Target, DUF192 domain-containing protein: MDAPPVLPLPQQLPLTAQWCIKPQLCIALEVAQSAEQQRLGLMQRPPLPPLRGMWFPFKNPRPLRFWMLNTLAPLDMIFVLGKTVVAIQPRVPVCPGLPCPSYGPRQLADGVVELAAGEAERLGIRAGDAVKISTVP

Starting nanobody, numbered sequentially along its chain: EVQLVESGGGLVQPGGSLRLSCAASDYIFRTYFFGWYRQAPGKGREFVAAILFDGRINYADSVKGRFTISRDNSKNTVYLQMNSLRAEDTAVYYCAAHPYHLASDSYWGQGTQVTVSS

Predicted starting complex, target first:
Amino acid sequence: MDAPPVLPLPQQLPLTAQWCIKPQLCIALEVAQSAEQQRLGLMQRPPLPPLRGMWFPFKNPRPLRFWMLNTLAPLDMIFVLGKTVVAIQPRVPVCPGLPCPSYGPRQLADGVVELAAGEAERLGIRAGDAVKISTVP
Amino acid sequence: EVQLVESGGGLVQPGGSLRLSCAASDYIFRTYFFGWYRQAPGKGREFVAAILFDGRINYADSVKGRFTISRDNSKNTVYLQMNSLRAEDTAVYYCAAHPYHLASDSYWGQGTQVTVSS
Repeated sequence: MDAPPVLPLPQQLPLTAQWCIKPQLCIALEVAQSAEQQRLGLMQRPPLPPLRGMWFPFKNPRPLRFWMLNTLAPLDMIFVLGKTVVAIQPRVPVCPGLPCPSYGPRQLADGVVELAAGEAERLGIRAGDAVKISTVP
Repeated sequence: EVQLVESGGGLVQPGGSLRLSCAASDYIFRTYFFGWYRQAPGKGREFVAAILFDGRINYADSVKGRFTISRDNSKNTVYLQMNSLRAEDTAVYYCAAHPYHLASDSYWGQGTQVTVSS
């Protein structure tokens, strides 16, 4: 039996986007734009601070399923379609090894915002809310 | 495009052995981790075994002690050694390559039939 492949390092992406839920209350977002960035997500990351998240944009609406394999802290998953929150999976627990449950809405989504567990509730984010994500220089 | 190729299935008597192979492209072998699943006729796909990127191995309770998952890095291939086969192991066996986070982007092979019969 050969050794497993070398583990990739946890990724740290620049905070190039924000979601302002109020004019002076903005979530700073790392953006997982490329397929490789989306494949890695928040794996092996310590818990996110408040008002910090990762944004997963997808070009076209699609069935999205996320899981928590190799993830160190529970997360809120906020599923987006057409700049509207369509589902929230709150306080998703970590998964220590396969098999893992996967999470996603029954409907199509074109993006996901992941926050630290409990942040969606704390910030009052609900299904039906507008998602106003903009680029930050 | 075919990204994973299973082989090694066949007909075997109870108590026999088979070794399944799952060949992957270099990129997928190095950047995804692998599992074996199976699906009997009229049933849902069930988990069999996985080898994680950190070397942890998980088995379904029904196969522990009889099946062994392993990898050969020189051939970009994952194996499932199946010993002490039983009639209830009869199924199509699928290899899967999984990403760390976006489960819906897993790759699946086309499957290889394993039949355990007298």

All structures and effects on binding described here came from computational prediction, not laboratory measurement.

## Variant 1: position 56

Mutating R to V at position 56, in CDR2, caused a large decrease in predicted binding relative to the incumbent, the best design so far. The arginine had hydrogen-bonded to the backbone of target P96, which valine's short, nonpolar side chain cannot do. The variant had no reliable pose, so the cause remained uncertain.

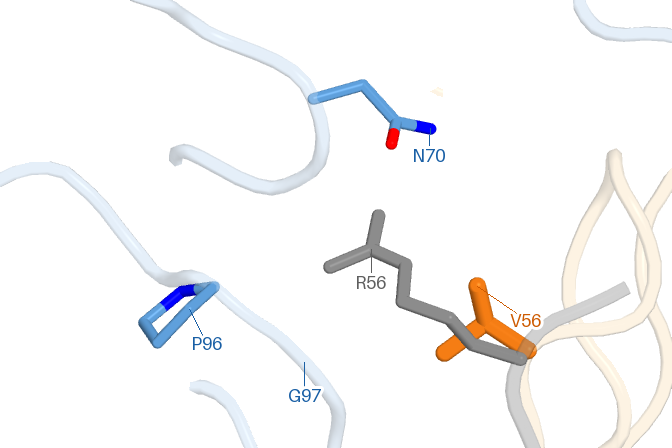
R to V at position 56 near target N70, P96 and G97, with the old side chain gray, the new one orange and target residues blue. Only one of the repeated predictions is pictured each time, with dashes for its possible hydrogen bonds; some don't hold up in repeat predictions, and the text doesn't count them.

## Variant 2: position 98

With H changed to V at position 98, in CDR3, predicted binding was far weaker than for the incumbent. Valine kept histidine's contact with target W67 and added target L98. However, binder Y100 lost its backbone hydrogen bond to target R39, binder D105 its salt bridge to target R62, and binder F33 its contact with target L98. Histidine may have helped hold CDR3 in shape.

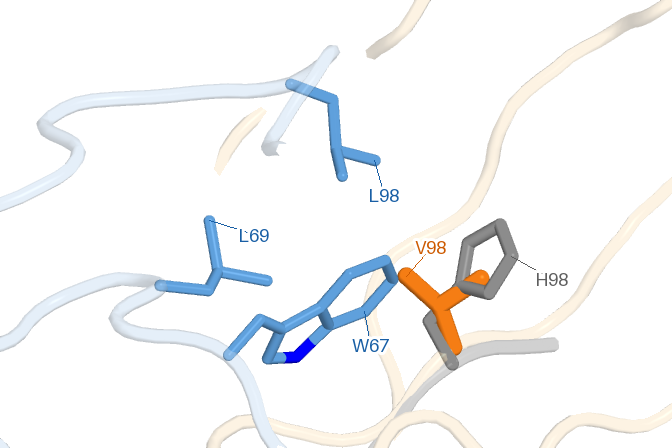
H to V at position 98, with target W67, L69 and L98.

## Variant 3: position 102

Modelled binding suffered badly from L to G at position 102, in CDR3. Leucine had rested against target F58 and F66, and without it no dependable pose emerged. Glycine probably left this aromatic patch uncovered and loosened the loop.

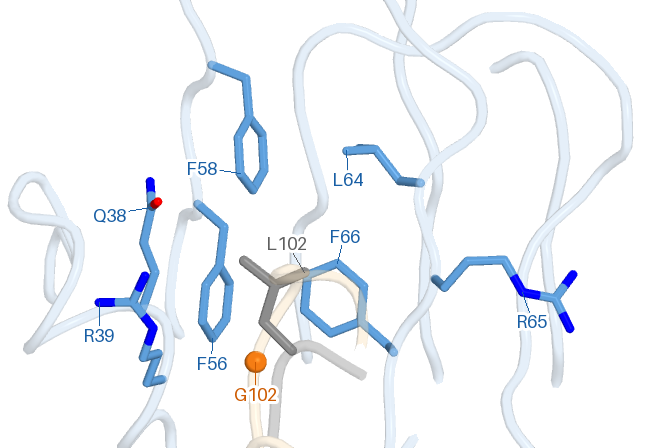
L to G at position 102, with target residues including F58 and F66.

## Variant 4: positions 52, 101 and 103

Together, L to W at position 52, H to W at position 101 and A to Q at position 103 produced a large drop in predicted binding. In CDR2, L52 had only grazed the target. In CDR3, H101 had hydrogen-bonded to target E114, and A103 had lain against target R65 and W67. All the replacements were bulkier, suggesting crowding, but the model could not place the variant reliably and no single mutation could be blamed.

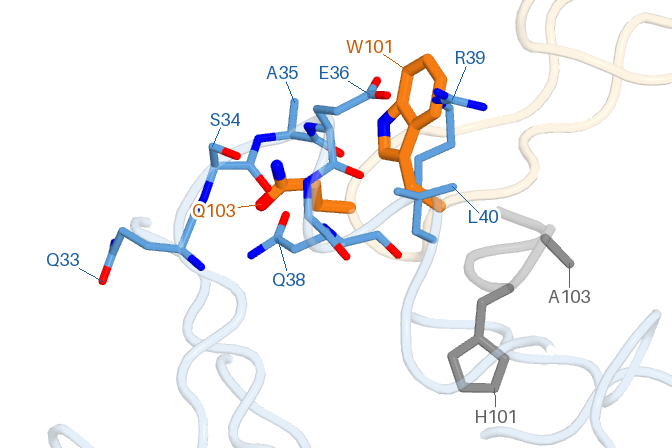
H to W at position 101 and A to Q at position 103, laid onto the earlier design's pose beside target Q33 through L40.

## Variant 5: position 53

With F changed to Q at position 53, in CDR2, computed binding was about the same as for the incumbent, which was retained. Contact shifted from target L7 to V6, while binder Y100 picked up L7. An aromatic ring seemed dispensable here. Binder R56 also lost its bond to target P96, so that bond alone was unlikely to explain variant 1.

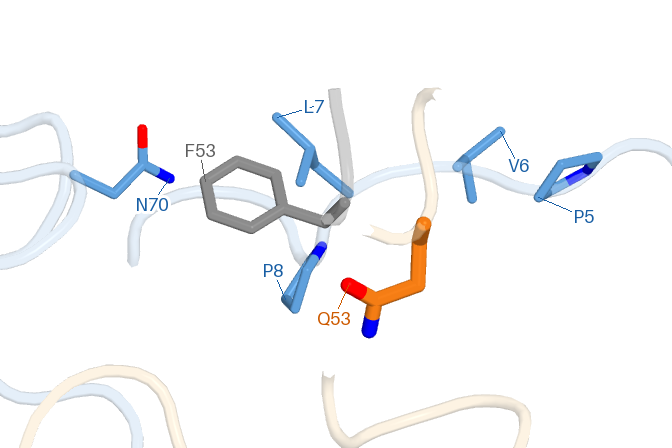
F to Q at position 53, with target P5 through P8 and N70.

## Variant 6: position 32

Predicted binding suffered from Y to H at position 32, in CDR1. Tyrosine had packed against R39 on a target helix, whereas histidine scarcely reached it. The smaller, more polar ring probably offered arginine a poorer surface.

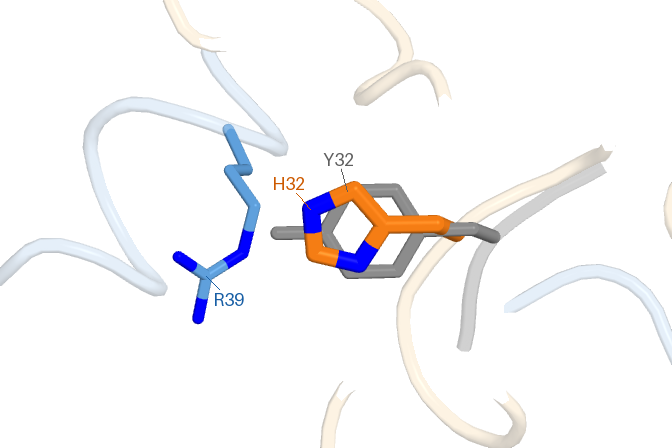
Y to H at position 32, with target R39.

## Variant 7: position 101

The mutation H to V at position 101 gave a large decrease in expected binding, with no trustworthy pose. Histidine had packed against target G41, F56 and F66, hydrogen-bonded to target E114, and paired its backbone with target R39 and W67. Valine could not supply the polar side-chain bonds, and its branching near the backbone may have disturbed the pairing.

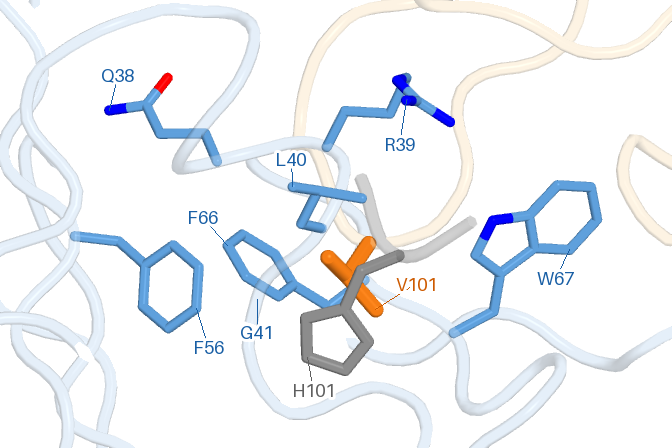
H to V at position 101, with target residues including R39, G41, F56, F66 and W67.

## Variant 8: position 102

With L changed to I at position 102, predicted binding was stronger, and this variant became the incumbent. Isoleucine kept target F58 and F66 and added target Q38. Nearby, binder T31 gained packing on target R39, while binder P99 lost its packing and H101 its backbone bond to that residue. Taken with the glycine result, this suggested that the site needed hydrophobic bulk and slightly preferred isoleucine's shape.

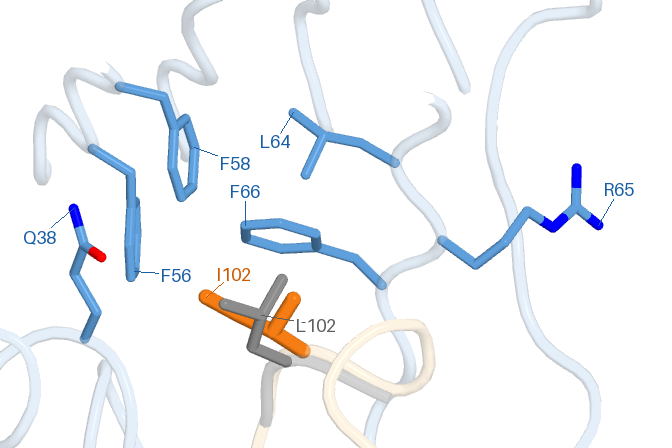
L to I at position 102, with target residues including Q38, F58 and F66.

## Variant 9: positions 31, 32 and 101

Modelled binding improved with T to R at position 31, Y to F at position 32 and H to R at position 101, and all three were carried forward. In CDR1, R31 kept threonine's contacts with target R39, despite the like charge, and formed a salt bridge with target E36, which lost its hydrogen bond to binder Y27. F32 packed on target R39 as tyrosine had.

Binder R101 replaced histidine's hydrogen bond to target E114 with a salt bridge and shifted its packing to target M43 and T71. Pairing positive side chains with the target's glutamates plausibly helped, but the gain could not be assigned to one mutation.

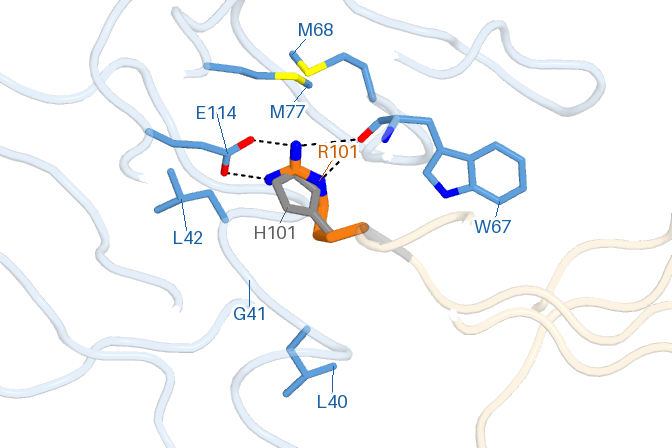
H to R at position 101, with target residues including W67, M68 and E114.

## Variant 10: positions 33, 58 and 101

Combining F to R at position 33, N to H at position 58 and R to T at position 101 brought a large decrease in predicted binding and left the pose unresolved. The mutations put a charge where binder F33 had touched target L69 and N70, replaced the CDR2 asparagine bonded to the backbone of target L98, and removed the partner of target E114. Any could have contributed, although threonine shares the branching of the valine in variant 7.

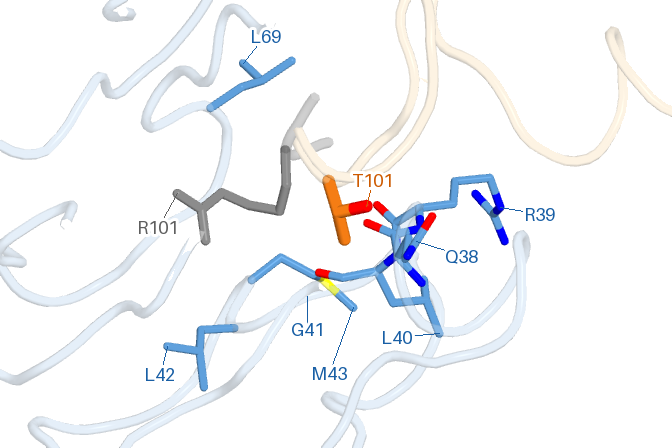
R to T at position 101, laid onto the earlier design's pose beside target Q38 through M43 and L69.

## Variant 11: positions 52, 55 and 104

With L to F at position 52, G to T at position 55 and S to I at position 104, computed binding was weaker than for the incumbent. In CDR2, residue 52 moved from target L98 to L69, and residue 55 lost its faint contact with target P4. In CDR3, isoleucine kept the backbone pairing with target R65 but lacked serine's side-chain hydrogen bond to it. Binder framework contacts with target M1 and D2 also lapsed, so the loss had several possible sources.

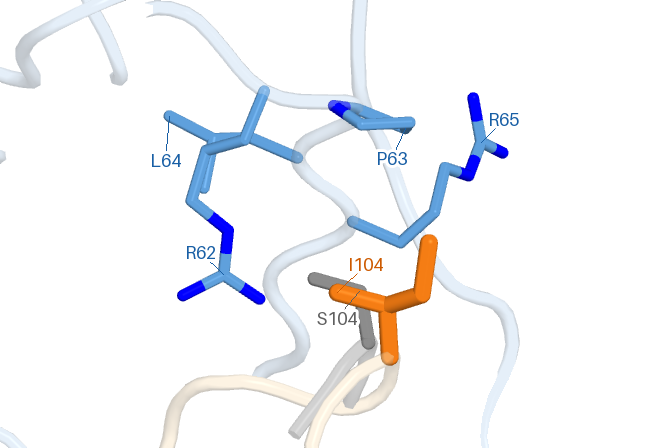
S to I at position 104, with target R62 through R65.

## Variant 12: position 101

Predicted binding suffered from R to G at position 101. Glycine preserved the backbone pairing with target W67 but lost the salt bridge to target E114 and the packing on target M43 and T71. New contacts from binder Y100 and I102 evidently did not compensate. Unlike valine, glycine still allowed a defined pose, suggesting that an ill-fitting side chain here was more disruptive than none.

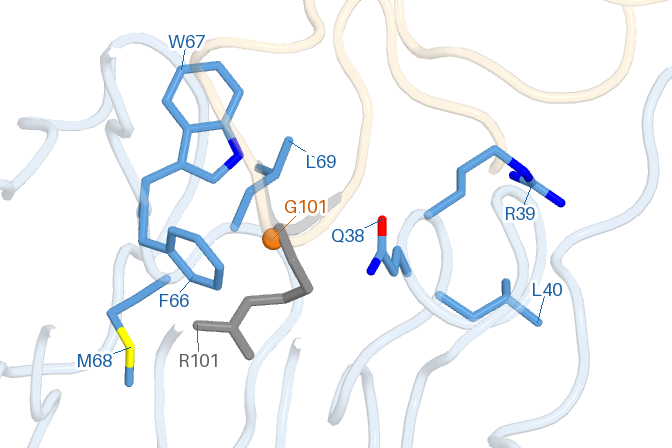
R to G at position 101, with target residues including R39, F66 and W67.

## Variant 13: position 33

The mutation F to V at position 33, in CDR1, increased predicted binding and was carried forward. Valine kept target L69 but gave up N70, and binder Y100 gained contact with L69. The smaller hydrophobic residue may have let CDR3 settle more closely. The contacts did not fully explain the gain, since several disappeared, including the salt bridge from binder R31 to target E36.

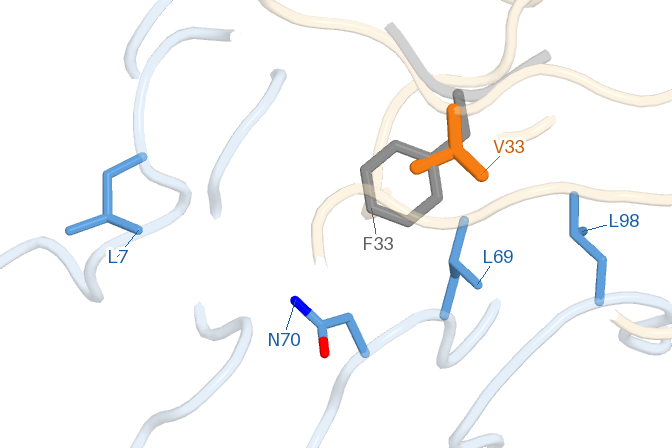
F to V at position 33, with target L7, L69, N70 and L98.

## Variant 14: position 100

With Y changed to W at position 100, in CDR3, expected binding was about the same, and the incumbent stayed. Both rings packed on target P8, L40, M43, L69 and N70, and the backbone bond to target W67 persisted. This largely hydrophobic site apparently accepted extra bulk without rewarding it.

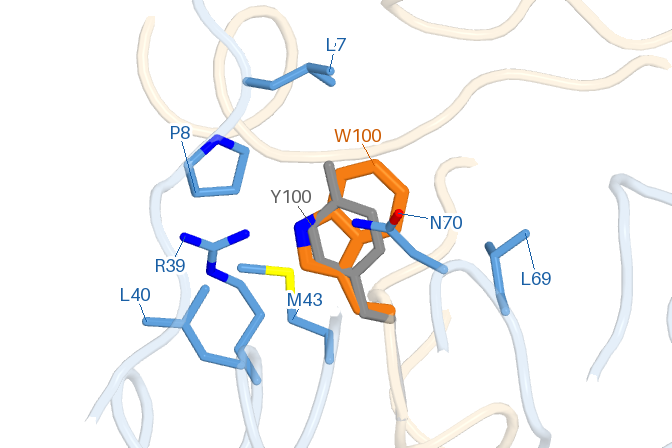
Y to W at position 100, with target residues including P8, L40, M43 and L69.

## Variant 15: position 100

Modelled binding was essentially unaffected by Y to F at position 100, so tyrosine was kept. Phenylalanine retained all of tyrosine's contacts except target L69, implying that the ring mattered more than the hydroxyl.

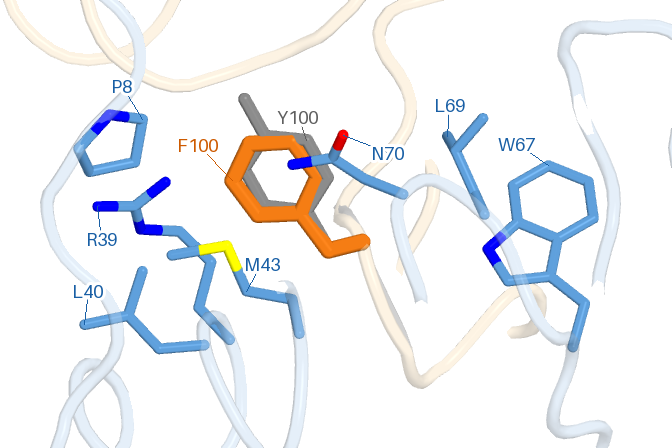
Y to F at position 100, with target residues including L40, M43, W67 and L69.

## Variant 16: position 103

The mutation A to W at position 103 made no appreciable change to predicted binding and was not adopted. Tryptophan kept alanine's backbone pairing with target R65 and its packing on target R65 and W67, and added target S102. Binder N58 gained packing on target L98 as binder H98 lost it. The position seemed to contribute mainly through its backbone.

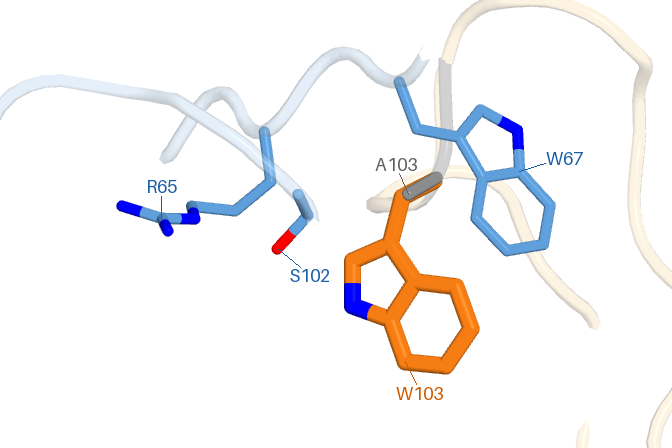
A to W at position 103, with target R65, W67 and S102.

## What the predictions favored

The best design overall was variant 13, with far stronger predicted binding than the start. It carried T to R at position 31, Y to F at position 32, F to V at position 33, H to R at position 101 and L to I at position 102.

Final sequence: EVQLVESGGGLVQPGGSLRLSCAASDYIFRRFVFGWYRQAPGKGREFVAAILFDGRINYADSVKGRFTISRDNSKNTVYLQMNSLRAEDTAVYYCAAHPYRIASDSYWGQGTQVTVSS

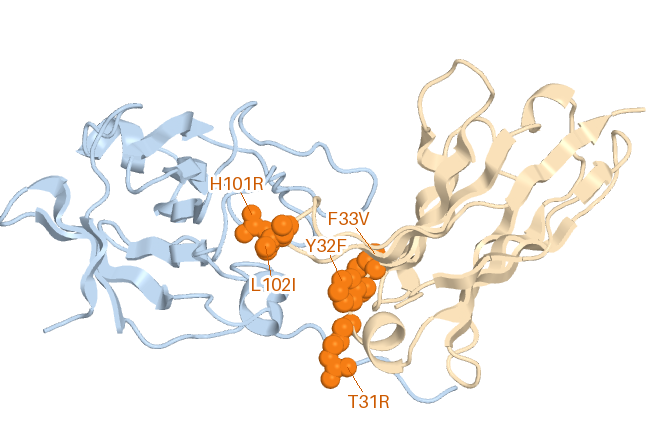
The final complex, with the target pale blue, the binder pale orange and side chains that differ from the start as orange spheres.

The predictions favored an interface carried by CDR3, with its backbone hydrogen-bonded to the target loop at R65 and W67. Binder position 101 suited a long, positive side chain reaching target E114, and position 102 a branched hydrophobic one, preferably isoleucine, against target F58 and F66. Position 100 accepted each aromatic tried, while binder positions 53 and 103 tolerated quite different side chains. In CDR1, the model preferred a six-membered ring at position 32 against target R39 and a small hydrophobic residue at position 33 against target L69. The separate value of binder R31 remained unknown.

The predictions argued for keeping binder R56 and H98, and for avoiding valine or glycine at position 101, glycine at position 102 and histidine at position 32.